The target is the small subunit of 3-isopropylmalate dehydratase, an enzyme of leucine biosynthesis. The site is a largely helical surface, with a pair of arginines on one side and a hydrophobic strip running toward the C-terminal tail. The binder is a helical miniprotein of 63 residues. All structures and binding outcomes here come from computational prediction, and none has been measured.

Target sequence: METGTIFKFHNDLDTDQIIASQYLLLPNLDEMKGHAFESLDPDFSKKVKPGDFVVGGENFGCGSSREQAPGVLKALGVQAVVAKSFARIFYRNSINIGLPVIVCKDLPDEVNTGDKMVLHMSEGTVEANGKTYSCTKLPEYMQNILNQGGLIASLNKEEK

Starting binder: DQELLDMNMDLLEMTVEAFEKYGRTRRYRKYKALLEEAQAIEDPEEKLRFLERALREAVRDRQ

Predicted complex (target, then binder):
């Protein structure tokens, strides 16, 4: 994976902060993605580039179930979300739509927005600031699911 | 180990839900039965091996 820029957010980041409910009426993710993190960083969607990372603390993606939350991050080209822990609903929605979600206990406390990192998903490691961090290693079958666009896409290819 | 086990249980549940949502009745019944079998396994290492096998099969069945 390529080097990407970190965008760091706080503990207990809820799905309304990722994409506010008022934007869920927009017709598609391409129109929604311009509003990602609008309440926290109104320029996020303009600053983020494909291959960049979102880093969070504990309980990332808490609050209401919202497939659009991981969806807009994926549509902006976010390579992965790395956090100390994920709310179960956000984790499941991310796998469903093909956004990698990586649990890493130590990295989030040692990095800031603007730092660079490289994710080695097959080894379960992240390199940042001259250090290597151990993260949850995704099994090969999950990597295959993510590479096919998520669980839902991977299970429905036959019907297209 | 417990986190991986919980993650794999979640993935199998999500697989069952997806097959139900998209009307894949034969696959729904198959993976629902596998989910129930996984839930009955008490030994964590045996449960993990069972779940990994089931999820690898689900990936193959989509083809």
């Amino acid at each position: 994976m390529e080097t990407g820029t970190i965008f760091k957010f706080h503990n207990d980041l809820d799905t309304d902060q990722i994409i506010a409910s008022q934007y869920l009426l927009l017709p598609n993710l391409d129109e929604m993605k311009g509003h990602a993190f609008e309440s926290l960083d109104p320029d996020f969607s303009k600053k983020v580039k494909p291959g960049d990372f979102v880093v969070g603390g504990e309980n990332f993606g808490c609050g209401s179930s919202r497939e659009q939350a991981p969806g807009v991050l994926k549509a902006l080209g976010v390579q992965a979300v790395v956090a100390k822990s994920f709310a179960r609903i956000f984790y499941r929605n991310s796998i469903n739509i093909g956004l990698p979600v990586i649990v890493c206990k130590d990295l989030p406390d040692e990095v800031n927005t603007g730092d660079k990192m490289v994710l080695h998903m097959s080894e379960g490691t992240v390199e940042a600031n001259g250090k290597t961090y151990s993260c949850t290693k995704l099994p090969e079958y999950m990597q295959n699911i993510l590479n096919q666009g998520g669980l839902i896409a991977s299970l429905n290819k036959e019907e297209k | 180990d417990q986190e991986l086990l919980d993650m794999n249980m979640d993935l199998l549940e999500m697989t069952v839900e997806a097959f139900e949502k998209y009307g894949r009745t034969r696959r729904y019944r198959k993976y629902k039965a596998l989910l129930e079998e996984a839930q009955a396994i008490e030994d964590p290492e045996e449960k993990l091996r069972f779940l990994e096998r089931a999820l690898r099969e689900a990936v193959r069945d989509r083809q």

At the start, the binder's first helix lies along the site. Its Asp10, Glu13 and Glu17 face the target's Arg88 and Arg92, while its Met7, Leu11 and Met14 cover target residues including Tyr141, Met142 and Leu151. Helix 3 rests alongside, against the target's Tyr141, Ile145 and Leu155. Each trial is compared with the parent, meaning the best design up to that point.

If Asp10→Pro + Glu13→Asp + Asp61→Leu is made, the binder is predicted to bind worse. In the parent, Asp10 and Glu13 form salt bridges with the target's Arg88 and Arg92, and Asp61 has no lasting contact. The variant cannot be placed reliably on the target. Proline removes a charge and probably distorts helix 1, though its effect cannot be separated from the others.

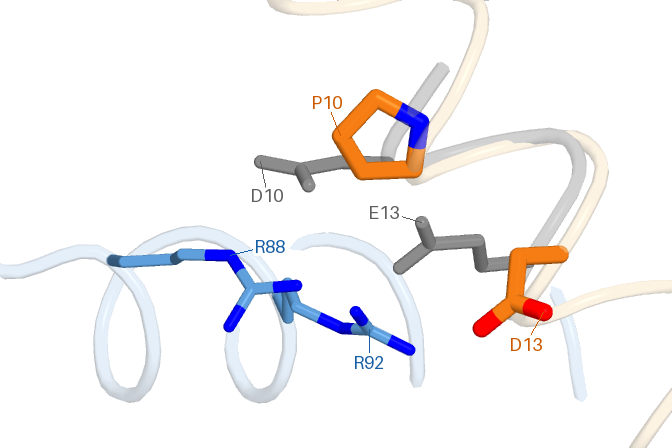
Asp10→Pro and Glu13→Asp beside the target's Arg88 and Arg92, with old side chains in gray, new ones in orange and target residues in blue. Throughout, dashed lines are the polar contacts of just the one model drawn; a bond that most other predictions lack is treated as absent in the text.

If we introduce Asp10→Ile + Arg24→Asn, predicted binding holds about steady. Ile10 trades the salt bridges for packing against the target's Tyr91 and Arg92, and loop residue 24 loses its hydrogen bond to the backbone of target Leu155. New packing may offset the lost polar contacts. The parent stays.

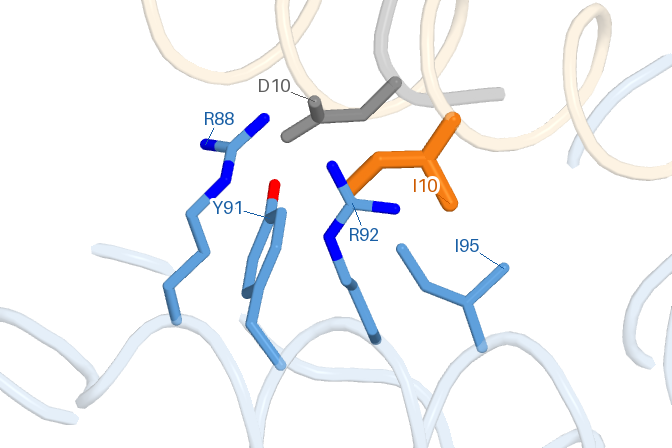
Asp10→Ile among the target's Arg88, Tyr91, Arg92 and Ile95.

Variant Glu17→Val + Glu52→Arg is modelled as lowering affinity. The parent's Glu17 pairs with target Arg92, and its Glu52, on helix 3, lies against target Tyr141. No dependable complex emerges for the variant. Valine cannot keep the salt bridge and suits a helix poorly, but the charge reversal at 52 could also contribute.

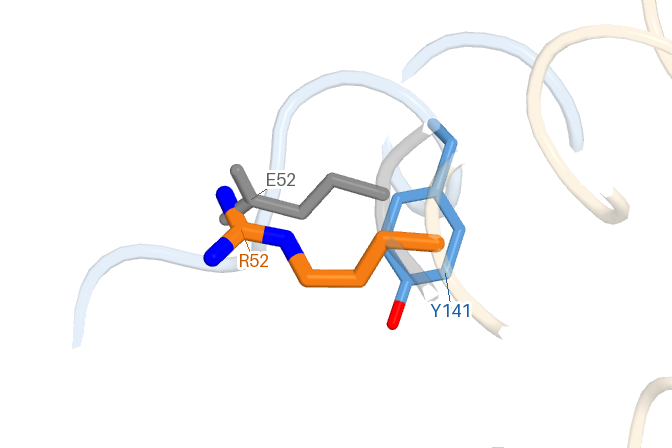
Glu52→Arg next to the target's Tyr141.

The Phe19→Tyr variant is predicted to be a stronger binder than the parent. Either ring packs from helix 1 against target Leu155, and the neighbouring binder residue Ala18 now touches target Leu151. The hydroxyl may suit this polar edge of the site and let the helix settle differently, although the contacts explain little of the gain. Tyr19 is carried forward.

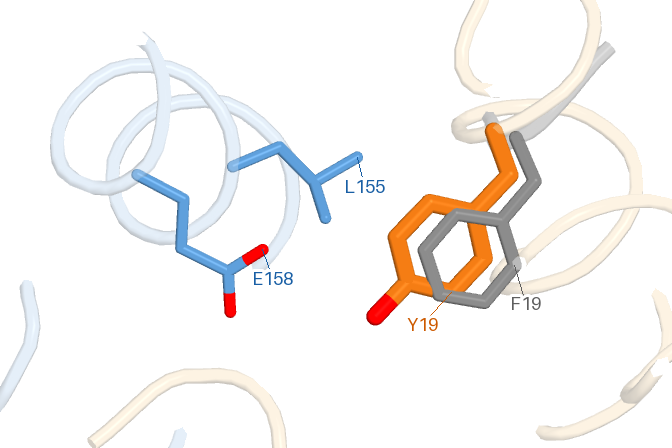
Phe19→Tyr with the target's Leu155 and Glu158.

If Glu13→Arg + Ala18→Leu is made, the binder is expected to bind worse. Glu13 bridges to the target arginines in the parent, and Ala18 sits against target Leu151 and Leu155. The variant has no trustworthy placement, so the explanation is an inference: arginine brings positive charge to a positive patch, and leucine may crowd a space that fits a methyl group.

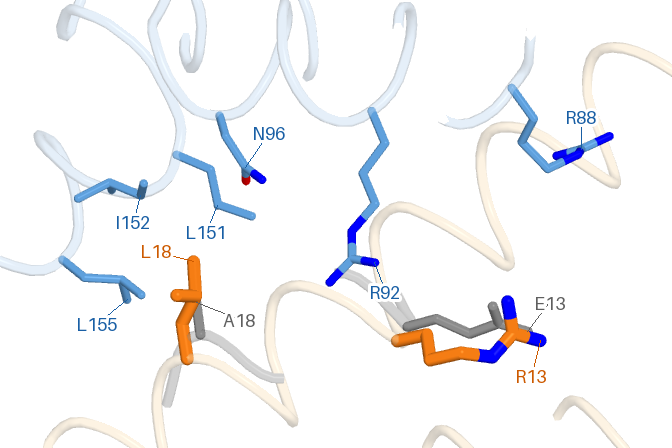
Ala18→Leu and Glu13→Arg facing the target's Arg88, Arg92, Leu151 and Leu155.

With Glu3→Tyr + Leu4→Met + Leu11→His, what we see in the prediction is looser binding. Along the parent's first helix, Glu3 hydrogen-bonds to target Thr136, Leu4 grazes target Pro139, and Leu11 nestles among target Tyr141, Met142 and Ile145. How the variant sits is uncertain. A polar histidine in that hydrophobic patch is a plausible cause, but it is not tested alone.

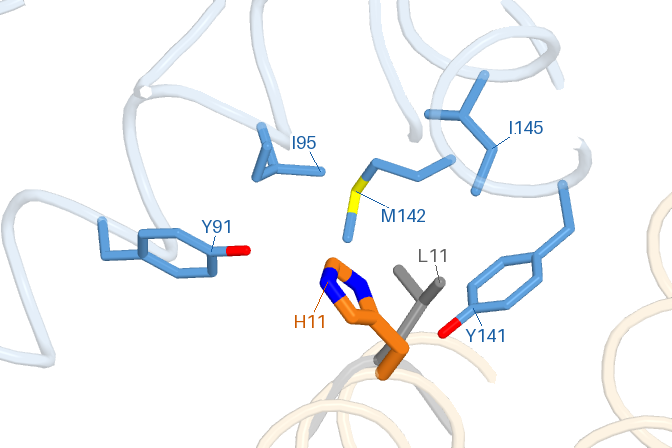
Leu11→His amid the target's Tyr141, Met142 and Ile145.

Variant Asn8→Ser + Asp10→Glu + Glu52→Gln is computed to enhance affinity by a wide margin. Ser8 keeps the hydrogen bond to target Tyr141 and also packs against it. Glu10 retains the salt bridges, and its longer side chain now lies along target Arg92. On helix 3, Gln52 rests on Tyr141, which the parent's glutamate only brushes, and binder Arg56 gains a salt bridge to target Glu140. Both helices appear better seated, though no single mutation can take the credit. All three pass into the new parent.

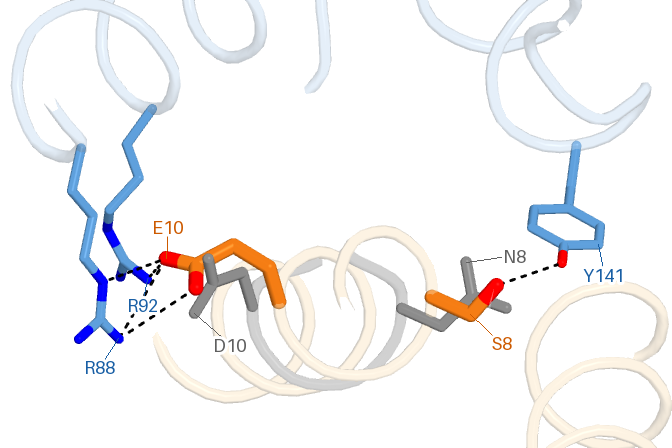
Asp10→Glu and Asn8→Ser with the target's Arg88, Arg92 and Tyr141.

The Arg24→Leu + Arg62→Asn variant is a stronger predicted binder than the parent. Leu24 gives up the hydrogen bond to target Leu155 and packs against Lys157 and Glu159 in the target's tail. At the end of helix 3, residue 62 leaves target Asn144, Ile145 and Ser154 for Leu155 and a main-chain hydrogen bond with Asn156. The backbones of binder Thr25 and Arg26 also engage Glu159, while binder Tyr19 and Arg27 lose polar contacts with target Glu158. The tail seems to adopt a more favourable arrangement, and both mutations are kept.

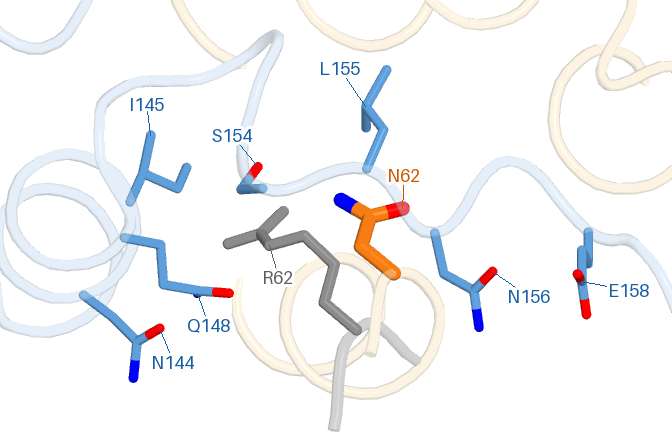
Arg62→Asn near the target's Asn144, Ile145, Ser154, Leu155 and Asn156.

If Tyr19→Trp + Arg27→Asn is made, the binder is predicted to bind far worse. The parent's Tyr19 leans on target Leu155, while Arg27, on helix 2, bonds to the backbone of target Asn156 and pairs with target Glu159. No convincing bound arrangement is found for the variant. Asparagine lacks arginine's reach and charge, and tryptophan may be too bulky, so either could unsettle the tail.

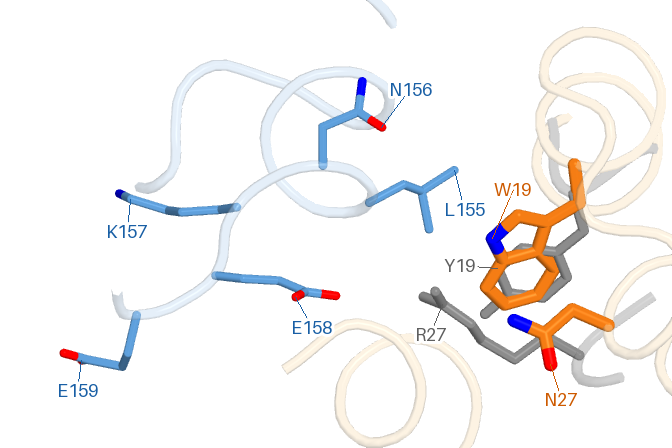
Arg27→Asn and Tyr19→Trp along the target segment from Leu155 to Glu159.

If we introduce Tyr22→Arg, we see looser binding in the model. The tyrosine, at the end of helix 1, packs against target Ile152 and Lys157. Arginine instead hydrogen-bonds to the target backbone at Ile152 and Leu155, and binder Arg27 and Asn62 lose their bonds to target Asn156. The flat ring probably supports the tail in a way these new hydrogen bonds cannot replace.

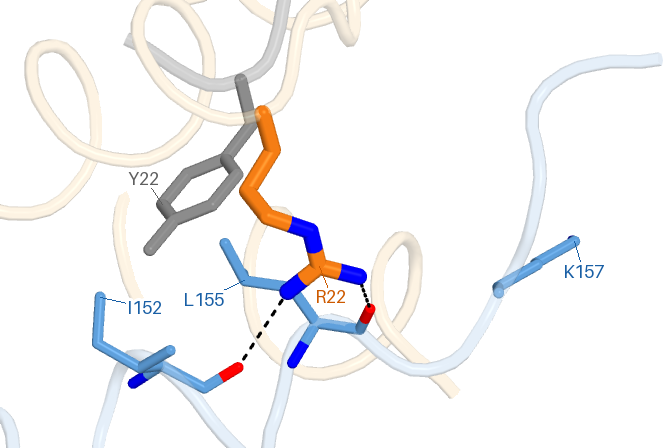
Tyr22→Arg beside the target's Ile152, Leu155 and Lys157.

Variant Tyr22→Arg + Asn62→Arg is predicted to lower affinity. Arg22 hydrogen-bonds to target Ile152 and Asn156, and Arg62 returns to target Asn144, Ile145 and Ser154, giving up the main-chain bond to Asn156. Binder Leu24 and Thr25 lose their hold on the tail. Restoring the old contacts at 62 apparently does not make up for the missing ring at 22.

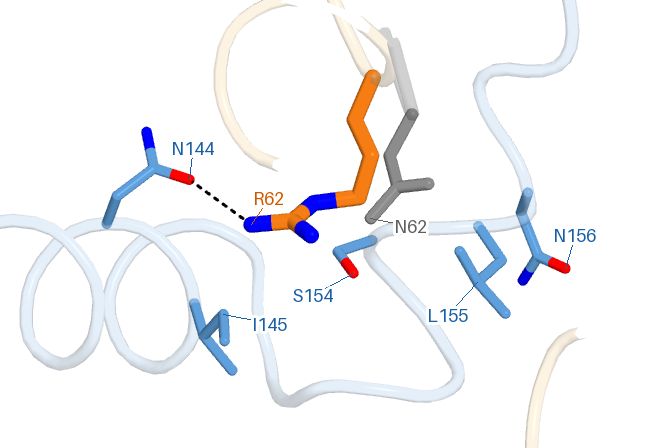
Asn62→Arg among the target's Asn144, Ile145, Ser154, Leu155 and Asn156.

The Asn62→Leu variant is modelled as a much weaker binder than the parent. Leucine packs against target Tyr141, Ser154 and Leu155, but the main-chain bond to Asn156 disappears. The disturbance reaches the centre of the interface, where binder Ser8 loses its hydrogen bond to Tyr141, binder Thr15 acquires one, and binder Leu11 leaves target Ile145. The added hydrophobic group may draw Tyr141 into a poorer arrangement.

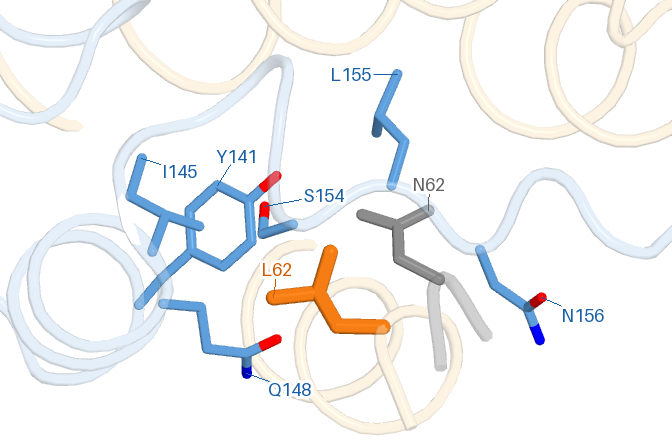
Asn62→Leu with the target's Tyr141, Ser154, Leu155 and Asn156.

If Glu13→Asp is made alone, the binder is expected to bind about equally well. The shorter acid keeps the salt bridge to target Arg92 and loses the one to Arg88, which suggests that reaching Arg88 from here matters little. The parent keeps Glu13.

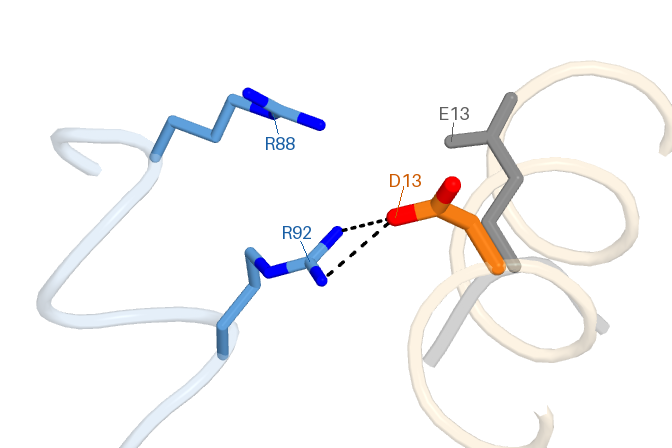
Glu13→Asp opposite the target's Arg88 and Arg92.

If we introduce Met7→Trp, the prediction shows far looser binding. Methionine reaches from helix 1 in among target Leu138, Pro139 and Met142, whereas tryptophan loses these contacts and rests on target Tyr91. The likely reason is that this recess accepts a slim, flexible chain but has no room for a rigid indole.

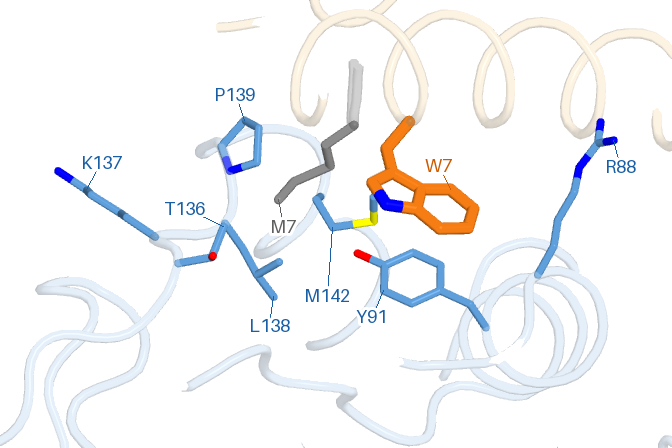
Met7→Trp near the target's Tyr91, Leu138, Pro139 and Met142.

Variant Leu4→Tyr + Arg27→Lys is computed to reduce affinity. Tyr4 still covers target Pro139 and adds packing and a hydrogen bond at target Lys137. Lys27 keeps the salt bridge to target Glu159, but the bond to Asn156 goes, as do the bonds from the backbone of binder residues 25 to 27 to Glu159. Charge alone may be insufficient at 27, though Tyr4 could share the blame, since nearby Met7 comes away from target Met142.

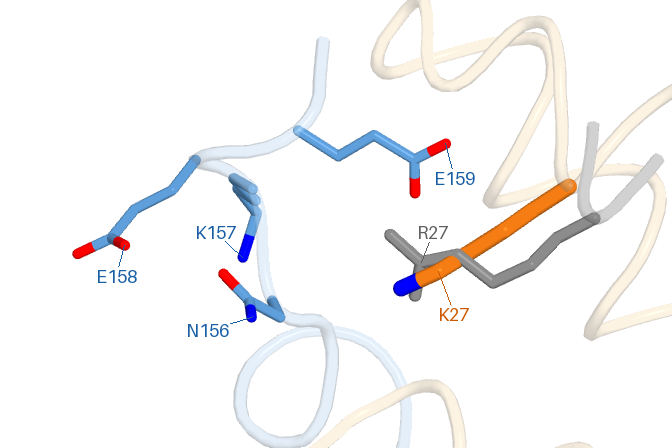
Arg27→Lys beside the target segment from Asn156 to Glu159.

The Glu10→Ile variant is a weaker predicted binder than the parent. Salt bridges to target Arg88 and Arg92 give way to glancing contact, so the lost charge pairing is the probable cause. Isoleucine looks neutral in the earlier trial, but there it replaces aspartate, in a different parent and alongside another mutation.

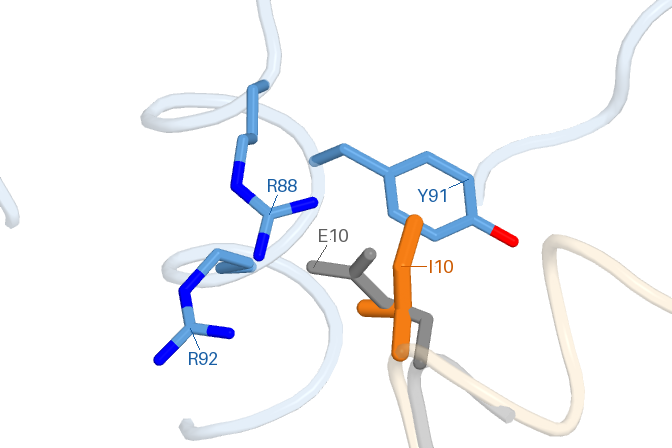
Glu10→Ile facing the target's Arg88, Tyr91 and Arg92.

If Thr25→Tyr + Gln63→Asn is made, the binder is predicted to bind about as well as the parent. Residue 25, at the start of helix 2, still bonds to target Glu159, and terminal residue 63 still bonds to target Asn156. These contacts use the binder's backbone, which probably explains why the side chains can change. Neither mutation is kept.

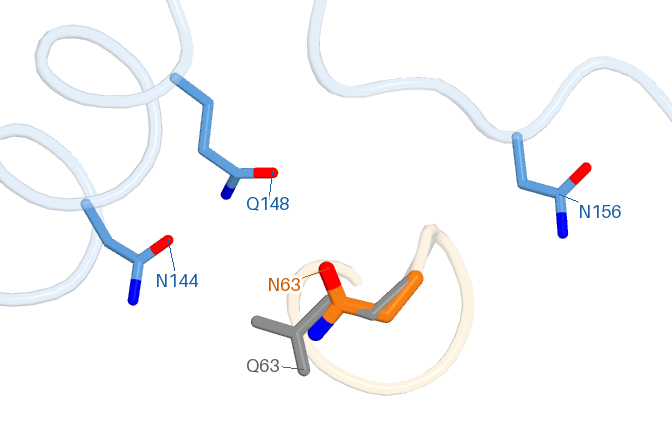
Gln63→Asn with the target's Asn144, Gln148 and Asn156.

The best design overall carries Asn8→Ser + Asp10→Glu + Phe19→Tyr + Arg24→Leu + Glu52→Gln + Arg62→Asn. It is predicted to bind far better than the starting binder, and its interface is modelled with confidence.

Final binder: DQELLDMSMELLEMTVEAYEKYGLTRRYRKYKALLEEAQAIEDPEEKLRFLQRALREAVRDNQ

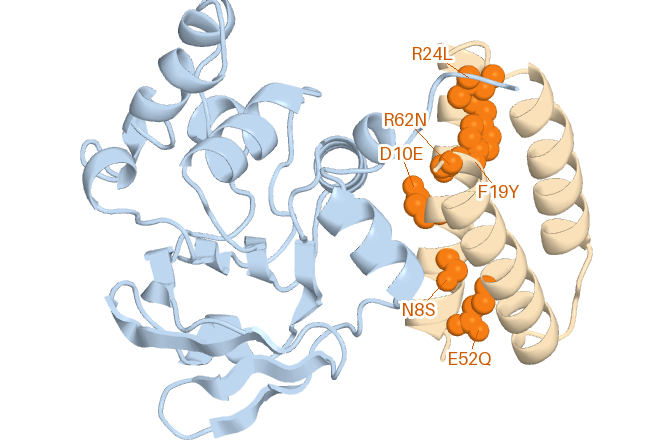
The whole final complex, with the target in pale blue, the binder in pale orange and the side chains that differ from the start as orange spheres.

Against this target, the predictions favour an acidic face on helix 1 opposite the target's Arg88 and Arg92, with glutamate at binder positions 10 and 17 and either acid at 13. Beside it they favour flexible or aliphatic side chains, Met7 and Leu11, on the hydrophobic strip, where the untested Met14 also sits. The target's Tyr141 is surrounded by the binder's Ser8, Gln52, Leu55 and Val59. The target's last helix and tail are best met by tyrosines at 19 and 22, leucine at 24, arginine at 27 and a small polar asparagine at 62, while positions 25 and 63 appear tolerant.

The clearest things to avoid, each predicted from a single mutation, are tryptophan at 7, leucine at 62, arginine at 22 and isoleucine in place of Glu10. Combined mutations add less certain warnings against proline at 10, histidine at 11, positive charge at 13 or 52, loss of the acid at 17, extra bulk at 18 or 19, and replacing Arg27. New contacts tend not to improve predicted binding when they come at the expense of the arrangement around the target's Tyr141 or the hydrogen bonds along its tail.